# Side-chain changes in a minibinder for a RelE/StbE family toxin

The target is a bacterial addiction module toxin of the RelE/StbE family.

Target sequence: MVRINWTDQAVYDLKEIADFISKDSVKYARFQVKRLKTRTDILKTNPFSGQNTDFFNDKTIRQLTEGSYIIIYKIINESRIDILTVHHTARNLNKRNLGL

Starting binder: MSEEEEEEELEELRLKMIEAALDVYIEMLEKGVDREKAHEIFRAMVKAFREILRELREAARRQ

Predicted structure:
Amino acid sequence: MVRINWTDQAVYDLKEIADFISKDSVKYARFQVKRLKTRTDILKTNPFSGQNTDFFNDKTIRQLTEGSYIIIYKIINESRIDILTVHHTARNLNKRNLGL
Amino acid sequence: MSEEEEEEELEELRLKMIEAALDVYIEMLEKGVDREKAHEIFRAMVKAFREILRELREAARRQ
């Protein structure tokens, strides 16, 4: 079974999303974070179900869309997927350090 | 190889601990903890997890 690990960057991205939403609704902030995390569950059985990203020219880096957010992940090996970052589709995408 | 696998397992544990800190952070906000206080507690949890992992890494190297 493929394991999904959330990198530091991805967790801090979720925290920033929760902070932004919680100014209006803490309940919706929890719901949105849960929805984003649950969206990645399909990768445990279907790691290639996301779309290839054009930015990295690397077929192991892919993306999922959930509402207004994009989840970028990397297939590390047959047993591990790392969630690299989550960002809002309305913001300009800047290249990030997608470290370990 | 075994040494590298142990280091990877510790890194995976670190990532899971930080993810759990986020879950606790959101719960604090839902239970009415002040946002600045919840933020401080989140940072303290991340710092504590780094210290715990340092100790686990030292214990693993003694094998």
């Amino acid at each position: 079974m493929v394991r999904i690990n959330w990198t530091d960057q991805a967790v801090y991205d979720l925290k920033e999303i929760a902070d932004f939403i919680s100014k209006d609704s803490v309940k919706y902030a929890r719901f949105q974070v849960k929805r984003l995390k649950t969206r990645t569950d399909i990768l445990k059985t279907n790691p290639f179900s996301g779309q290839n990203t054009d930015f990295f020219n690397d077929k192991t880096i892919r993306q999922l869309t959930e509402g207004s957010y994009i989840i970028i992940y990397k297939i590390i090996n047959e047993s591990r997927i790392d969630i690299l970052t989550v960002h809002h589709t309305a913001r300009n995408l800047n290249k990030r350090n997608l470290g370990l | 190889m075994s040494e590298e696998e142990e280091e990877e397992e510790l890194e995976e544990l670190r990532l899971k601990m930080i993810e759990a800190a986020l879950d606790v952070y959101i719960e604090m906000l839902e239970k009415g903890v002040d946002r600045e206080k919840a933020h401080e507690i989140f940072r303290a949890m991340v710092k504590a997890f780094r210290e715990i992992l340092r100790e686990l890494r030292e214990a693993a190297r003694r094998q």

Every structure described here, and every gain, loss or tie in affinity, is a computational estimate rather than a measurement.

1. The first mutant, Val46→Met in the binder's second helix, is predicted to stabilize the complex greatly. Valine makes no lasting contact with the target, whereas methionine lies against the target's Val11. The longer nonpolar side chain probably reaches a hydrophobic surface that valine falls short of. Binder Glu11 also picks up a salt bridge to target Arg3. This mutant becomes the current lead.

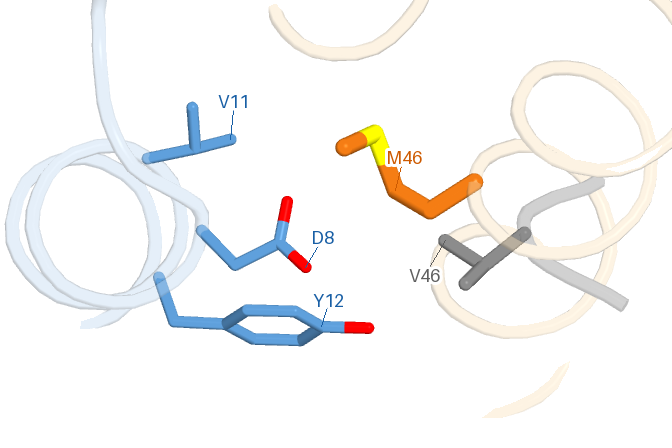
Val46→Met beside target Asp8, Val11 and Tyr12, with the old side chain in gray, the new one in orange and the target's residues in blue. Dashes in these pictures mark polar contacts in a single prediction; the description keeps to bonds found in a majority of the models.

2. With Leu29→Gln in the first helix and His39→Tyr in the second, predicted affinity decreases sharply. In the current lead, Leu29 only grazes target Asp19, Ser22 and Val26, while His39 rests against target Lys15 and hydrogen-bonds to it. The mutant has no reliable modelled placement. A bulkier tyrosine may not fit where histidine does, but the blame cannot be divided between the changes, and neither is kept.

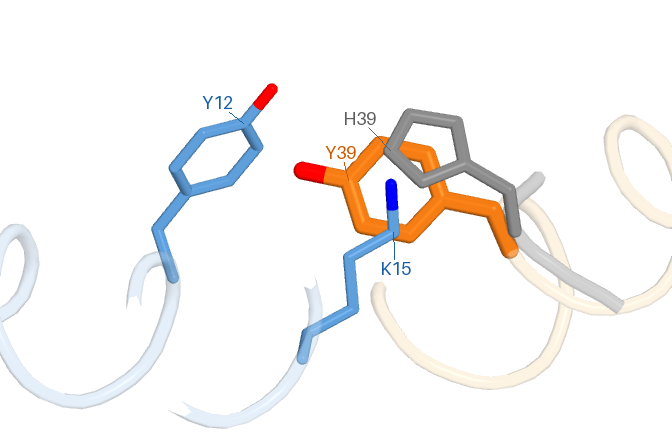
His39→Tyr with target Tyr12 and Lys15.

3. Tyr25→Leu, in the first helix, is predicted to destabilize the complex. Tyrosine lies against target Lys15 and Asp19 and hydrogen-bonds to the latter, while leucine retains only the Lys15 contact. Other contacts shift too, and binder Arg35 loses its hydrogen bond to target Ser22. Leucine may be too small to cover the surface that the ring spans, and Tyr25 stays for now.

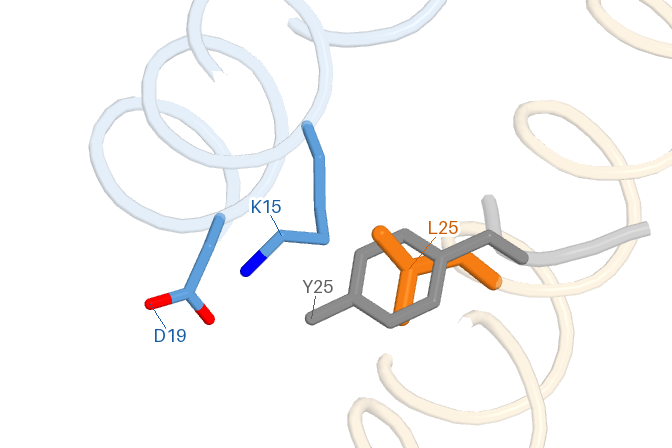
Tyr25→Leu with target Lys15 and Asp19.

4. Shortening a first-helix acid, Glu11→Asp, leaves predicted affinity about the same. Glutamate forms salt bridges with Arg3 and Arg80 on the target's strands. Aspartate gives up Arg80 but keeps the bridge to Arg3 and nestles against that residue, which suggests the Arg80 link is dispensable. The current lead keeps glutamate.

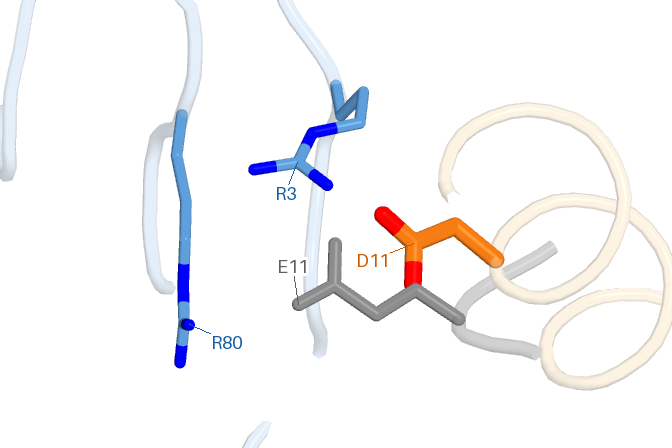
Glu11→Asp with target Arg3 and Arg80.

5. Two first-helix changes, Arg14→Glu and Leu29→Asp, bring a large decrease in predicted affinity. Arg14 normally hydrogen-bonds to target Asn5 and the backbone of Trp6, and forms a salt bridge with Asp8. Glutamate cannot donate those bonds and would face a like charge, while aspartate at 29 would sit near target Asp19. Either could explain why the mutant has no dependable docked position. Both changes are dropped.

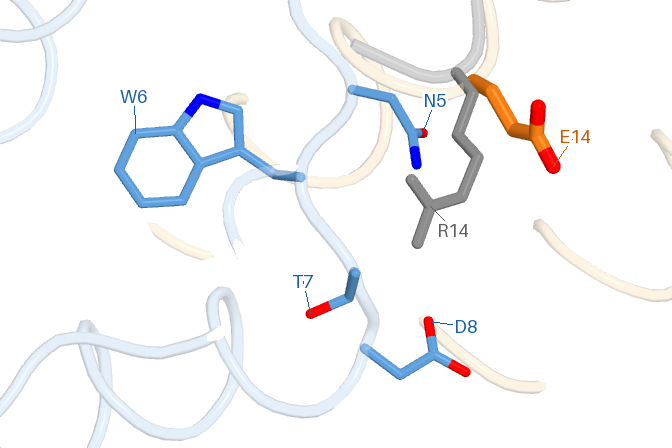
Arg14→Glu, laid onto the earlier design's pose, with target Asn5, Trp6, Thr7 and Asp8.

6. Arg43→Met, in the second helix, is predicted to be roughly neutral. Arginine only brushes target Tyr12, and methionine settles against the ring. Meanwhile, the salt bridge from binder Glu19 to target Lys37 disappears, so the gain and loss may cancel. Arg43 remains.

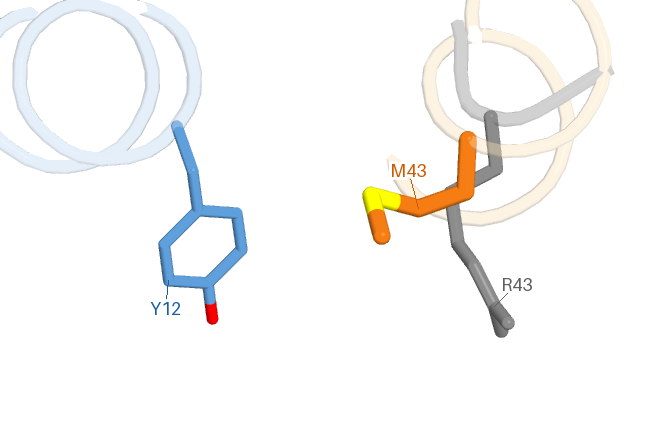
Arg43→Met with target Tyr12.

7. The mutant carrying Arg14→Asn and Ile26→Gln, both in the first helix, is predicted to destabilize the complex severely. The binder adopts a different pose. Asn14 touches target Val11 in place of arginine's polar links to Asn5, Trp6 and Asp8. Gln26 meets target Val26 and Lys27, whereas isoleucine sat against Ala18, Arg30 and Val33. A charged anchor and a hydrophobic one vanish together, so their separate costs are unknown. The current lead stands.

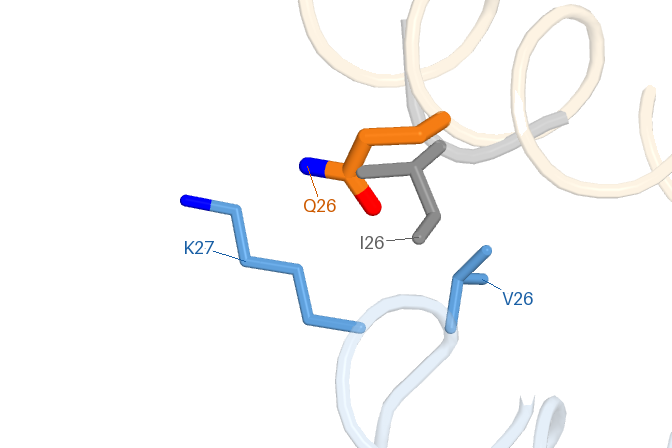
Ile26→Gln with target Val26 and Lys27, the old binder laid onto the new pose.

8. Predicted affinity decreases steeply with Leu22→Gln, in the middle of the first helix. Leucine fits against target Leu14 and Lys15, and with glutamine the binder finds no convincing position. Lysine's stem is hydrocarbon, so this patch is greasier than it sounds, and burying an amide there is probably costly. Leucine is retained.

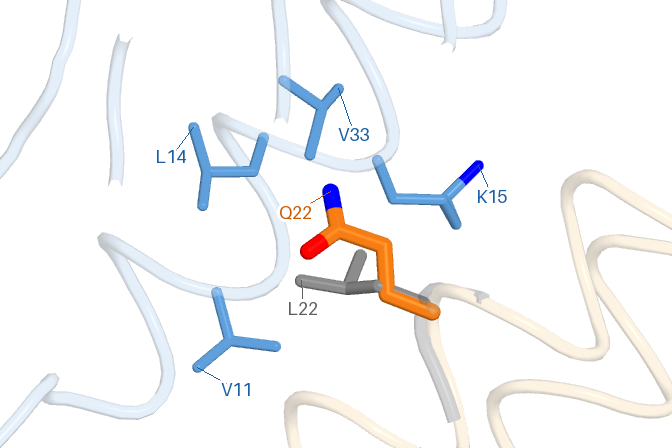
Leu22→Gln, laid onto the earlier design's pose, with target Val11, Leu14, Lys15 and Val33.

9. Glu19→Gln, one turn earlier, is predicted to destabilize the complex by a wide margin. Glutamate lies along target Lys37 and forms a salt bridge with it, but glutamine hardly makes contact. Binder Ile26 also loses touch with target Val33. Since the two side chains are nearly the same shape, the missing negative charge is the likely cause. The change is discarded.

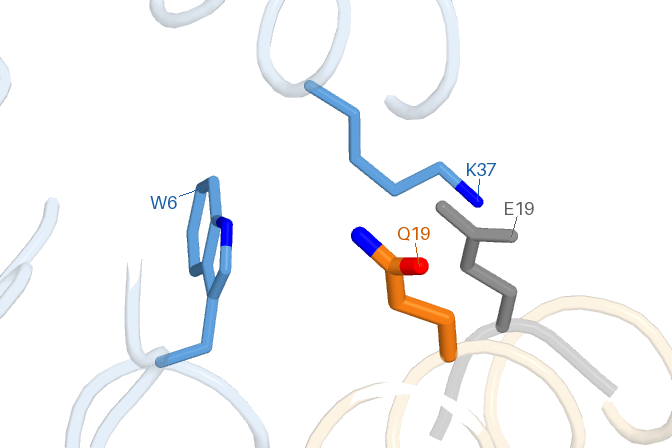
Glu19→Gln with target Trp6 and Lys37.

10. Combining Leu22→Met and Glu30→Asn in the first helix decreases predicted affinity. Methionine preserves leucine's contacts with target Leu14 and Lys15 and adds Val33, and binder Leu15 now reaches target Trp6. Asparagine still touches target Val26 but lacks glutamate's salt bridge to Arg30. That lost bridge is a plausible cause, though methionine's own effect is not isolated. Neither change goes forward.

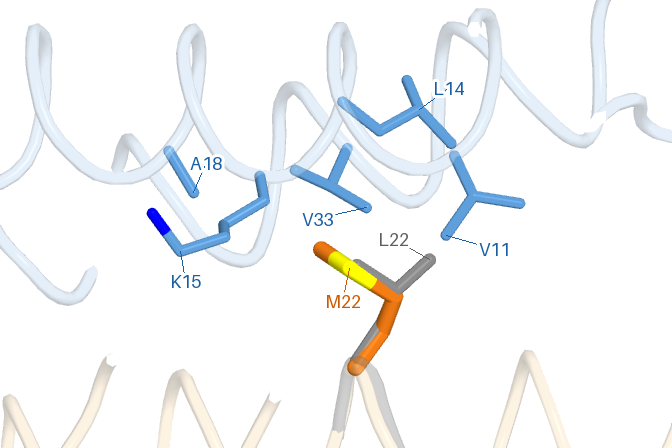
Leu22→Met with target Val11, Leu14, Lys15, Ala18 and Val33.

11. A charge reversal, Glu19→Arg, is predicted to destabilize the complex heavily. It puts a positive side chain where glutamate paired with target Lys37, and no trustworthy pose emerges. Together with the glutamine mutant, this suggests that the binder needs an acid here. The current lead is unchanged.

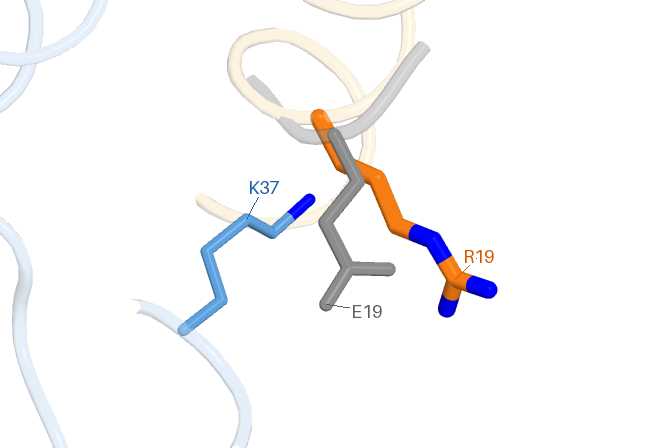
Glu19→Arg with target Lys37.

12. For Leu22→Glu together with Ile26→Met, predicted affinity decreases drastically. The original residues cover target Leu14, Lys15, Ala18, Arg30 and Val33, and the mutant cannot be placed with any certainty. Given the glutamine result at 22, a charge pressed against target Leu14 is the natural suspect, although this pair alone cannot clear methionine. The pair is set aside.

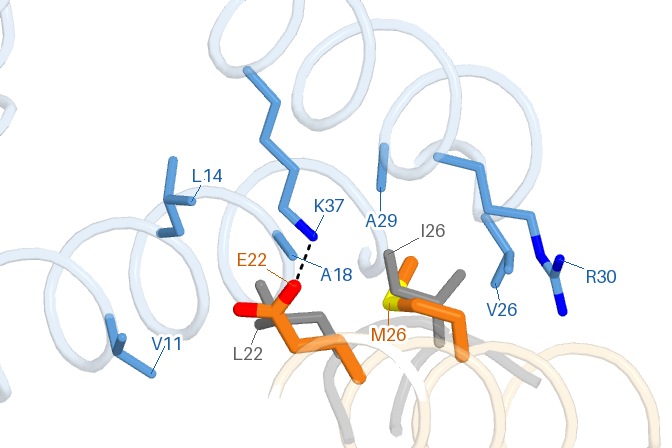
Ile26→Met and Leu22→Glu with target Val11, Leu14, Ala18, Val26, Ala29, Arg30 and Lys37.

13. Glu30→Tyr, near the end of the first helix, is predicted to destabilize the complex. Tyrosine maintains the contact with target Val26 but cannot form the salt bridge to Arg30, and binder Glu8 loses its bridge to target Arg3. As with asparagine, touching Val26 seems not to be enough without the charge. Glu30 stays.

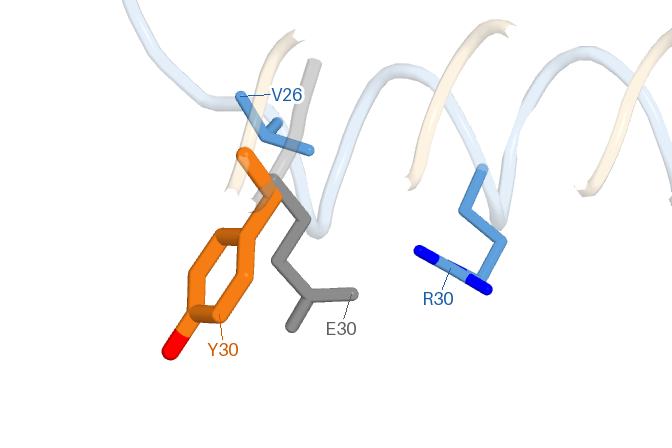
Glu30→Tyr with target Val26 and Arg30.

14. Removing a hydroxyl with Tyr25→Phe increases predicted affinity. The ring still lies against target Lys15 and Asp19, though its hydrogen bond to Asp19 is gone. Binder His39 now contacts Asp19 and supplies a hydrogen bond instead, while binder Arg43 comes close to the like-charged Lys15. Read alongside the leucine mutant, this suggests that the ring is what matters, and that the hydroxyl may have been in histidine's way. Phe25 joins Met46 in the current lead.

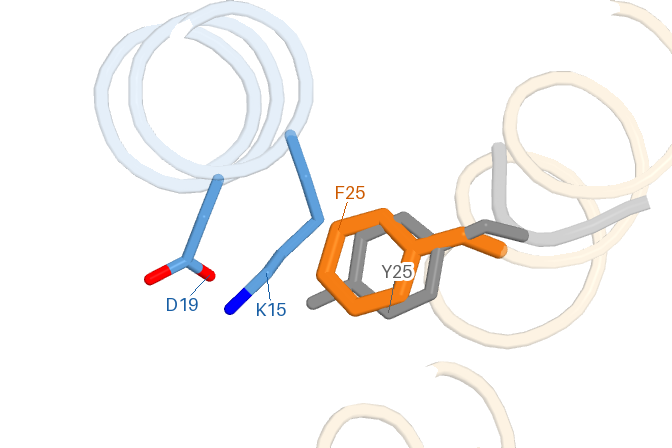
Tyr25→Phe with target Lys15 and Asp19.

15. Leu15→Asn, in the first helix, has little effect on predicted affinity. Leucine rests on target Lys37, whereas asparagine just skims target Ile4, and the salt bridge from binder Glu19 to Lys37 drops out. The contacts do not explain why these losses cost so little. Leu15 is kept.

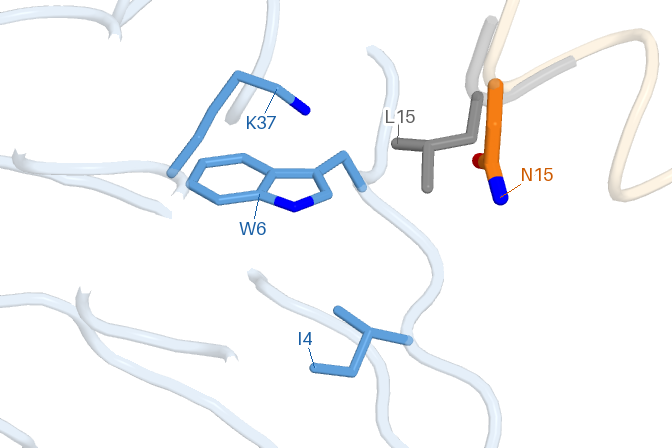
Leu15→Asn with target Ile4, Trp6 and Lys37.

16. Enlarging a first-helix residue, Ile18→Phe, is predicted to destabilize the complex. Phenylalanine keeps isoleucine's contact with target Val11 and adds Trp6, but binder Glu11 loses its salt bridge to target Arg3. The rigid ring may nudge this end of the helix out of place, so extra contact need not mean a better fit. Isoleucine remains.

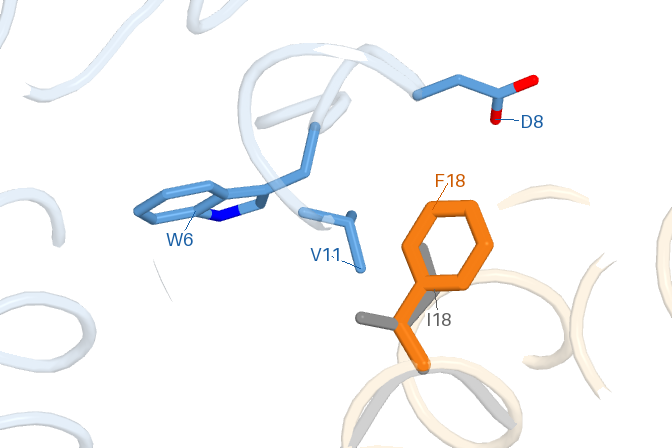
Ile18→Phe with target Trp6, Asp8 and Val11.

17. On its own, Ile26→Met leaves predicted affinity essentially level. In the current lead, isoleucine touches target Ala18 and Arg30. Methionine extends this to Ala29 and Val33, and binder Arg43 no longer sits close to target Lys15. The change is not adopted here, but its tolerance points further toward Glu22 as the problem in mutant 12.

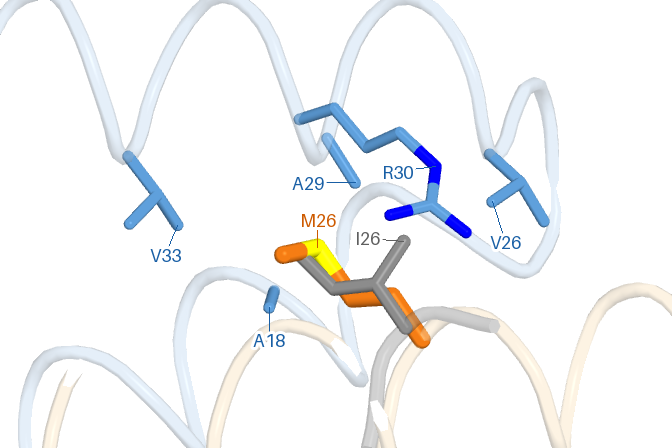
Ile26→Met with target Ala18, Val26, Ala29, Arg30 and Val33.

18. Glu19→Asp paired with Ile26→Met is predicted to stabilize the complex. Aspartate no longer lies along target Lys37 as glutamate did, but it keeps the salt bridge. Methionine again spreads across target Ala18, Ala29, Arg30 and Val33. Because methionine alone was neutral, the gain seems to require aspartate, though it may depend on the combination. Both changes enter the current lead.

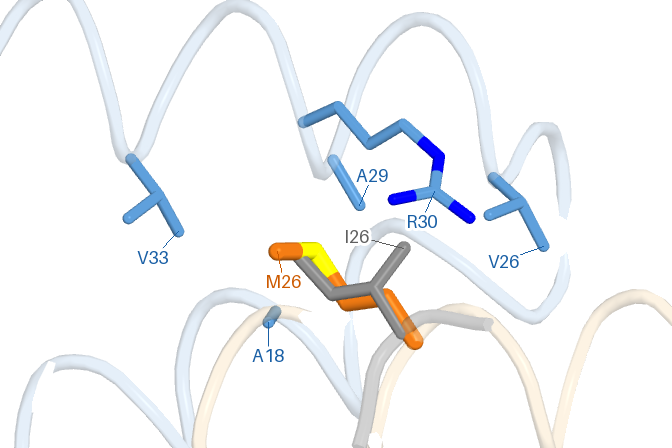
Ile26→Met in the double mutant, with target Ala18, Val26, Ala29, Arg30 and Val33.

19. With Glu12→Asp, early in the first helix, predicted affinity holds about steady. Glutamate has no persistent partner on the target. Aspartate forms a salt bridge with target Arg3, but binder Glu8 loses its own, so one acid appears simply to replace another. The change is not kept.

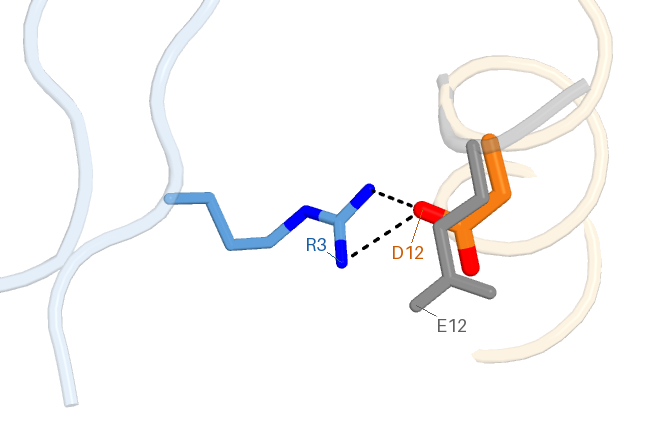
Glu12→Asp with target Arg3.

The best design overall is mutant 18, which carries Glu19→Asp, Tyr25→Phe, Ile26→Met and Val46→Met. Its modelled interface is confident, and its predicted affinity is far higher than that of the starting binder.

Final binder: MSEEEEEEELEELRLKMIDAALDVFMEMLEKGVDREKAHEIFRAMMKAFREILRELREAARRQ

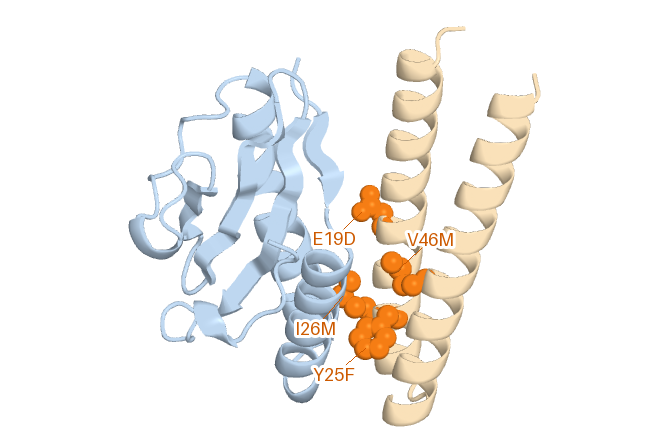
The whole final complex, with the target in pale blue, the binder in pale orange and the side chains that differ from the start as orange spheres.

For this target, the predictions favor a nonpolar center on the binder. That means leucine at 22 against target Leu14 and Lys15, isoleucine rather than phenylalanine at 18 against Val11, and methionine at 46 reaching Val11 and Tyr12. Position 25 does best with a plain aromatic ring over target Lys15 and Asp19, while 26 accepts isoleucine or methionine near target Ala18 and Arg30. Binder Phe42, never varied, also covers target Tyr12 and Lys15.

Around that center, the predictions favor matched charges: an acid at binder position 19 for target Lys37, glutamate at 30 for Arg30, and acids early in the first helix for Arg3, where the exact arrangement seems flexible. Binder Arg14, facing target Asn5, Trp6 and Asp8, and His39, facing Lys15 and Asp19, look worth preserving, though each was replaced only alongside another change. The changes to avoid are polar or charged side chains at 22, loss of the negative charge at 19 or 30, leucine in place of the ring at 25, and a bulky ring at 18.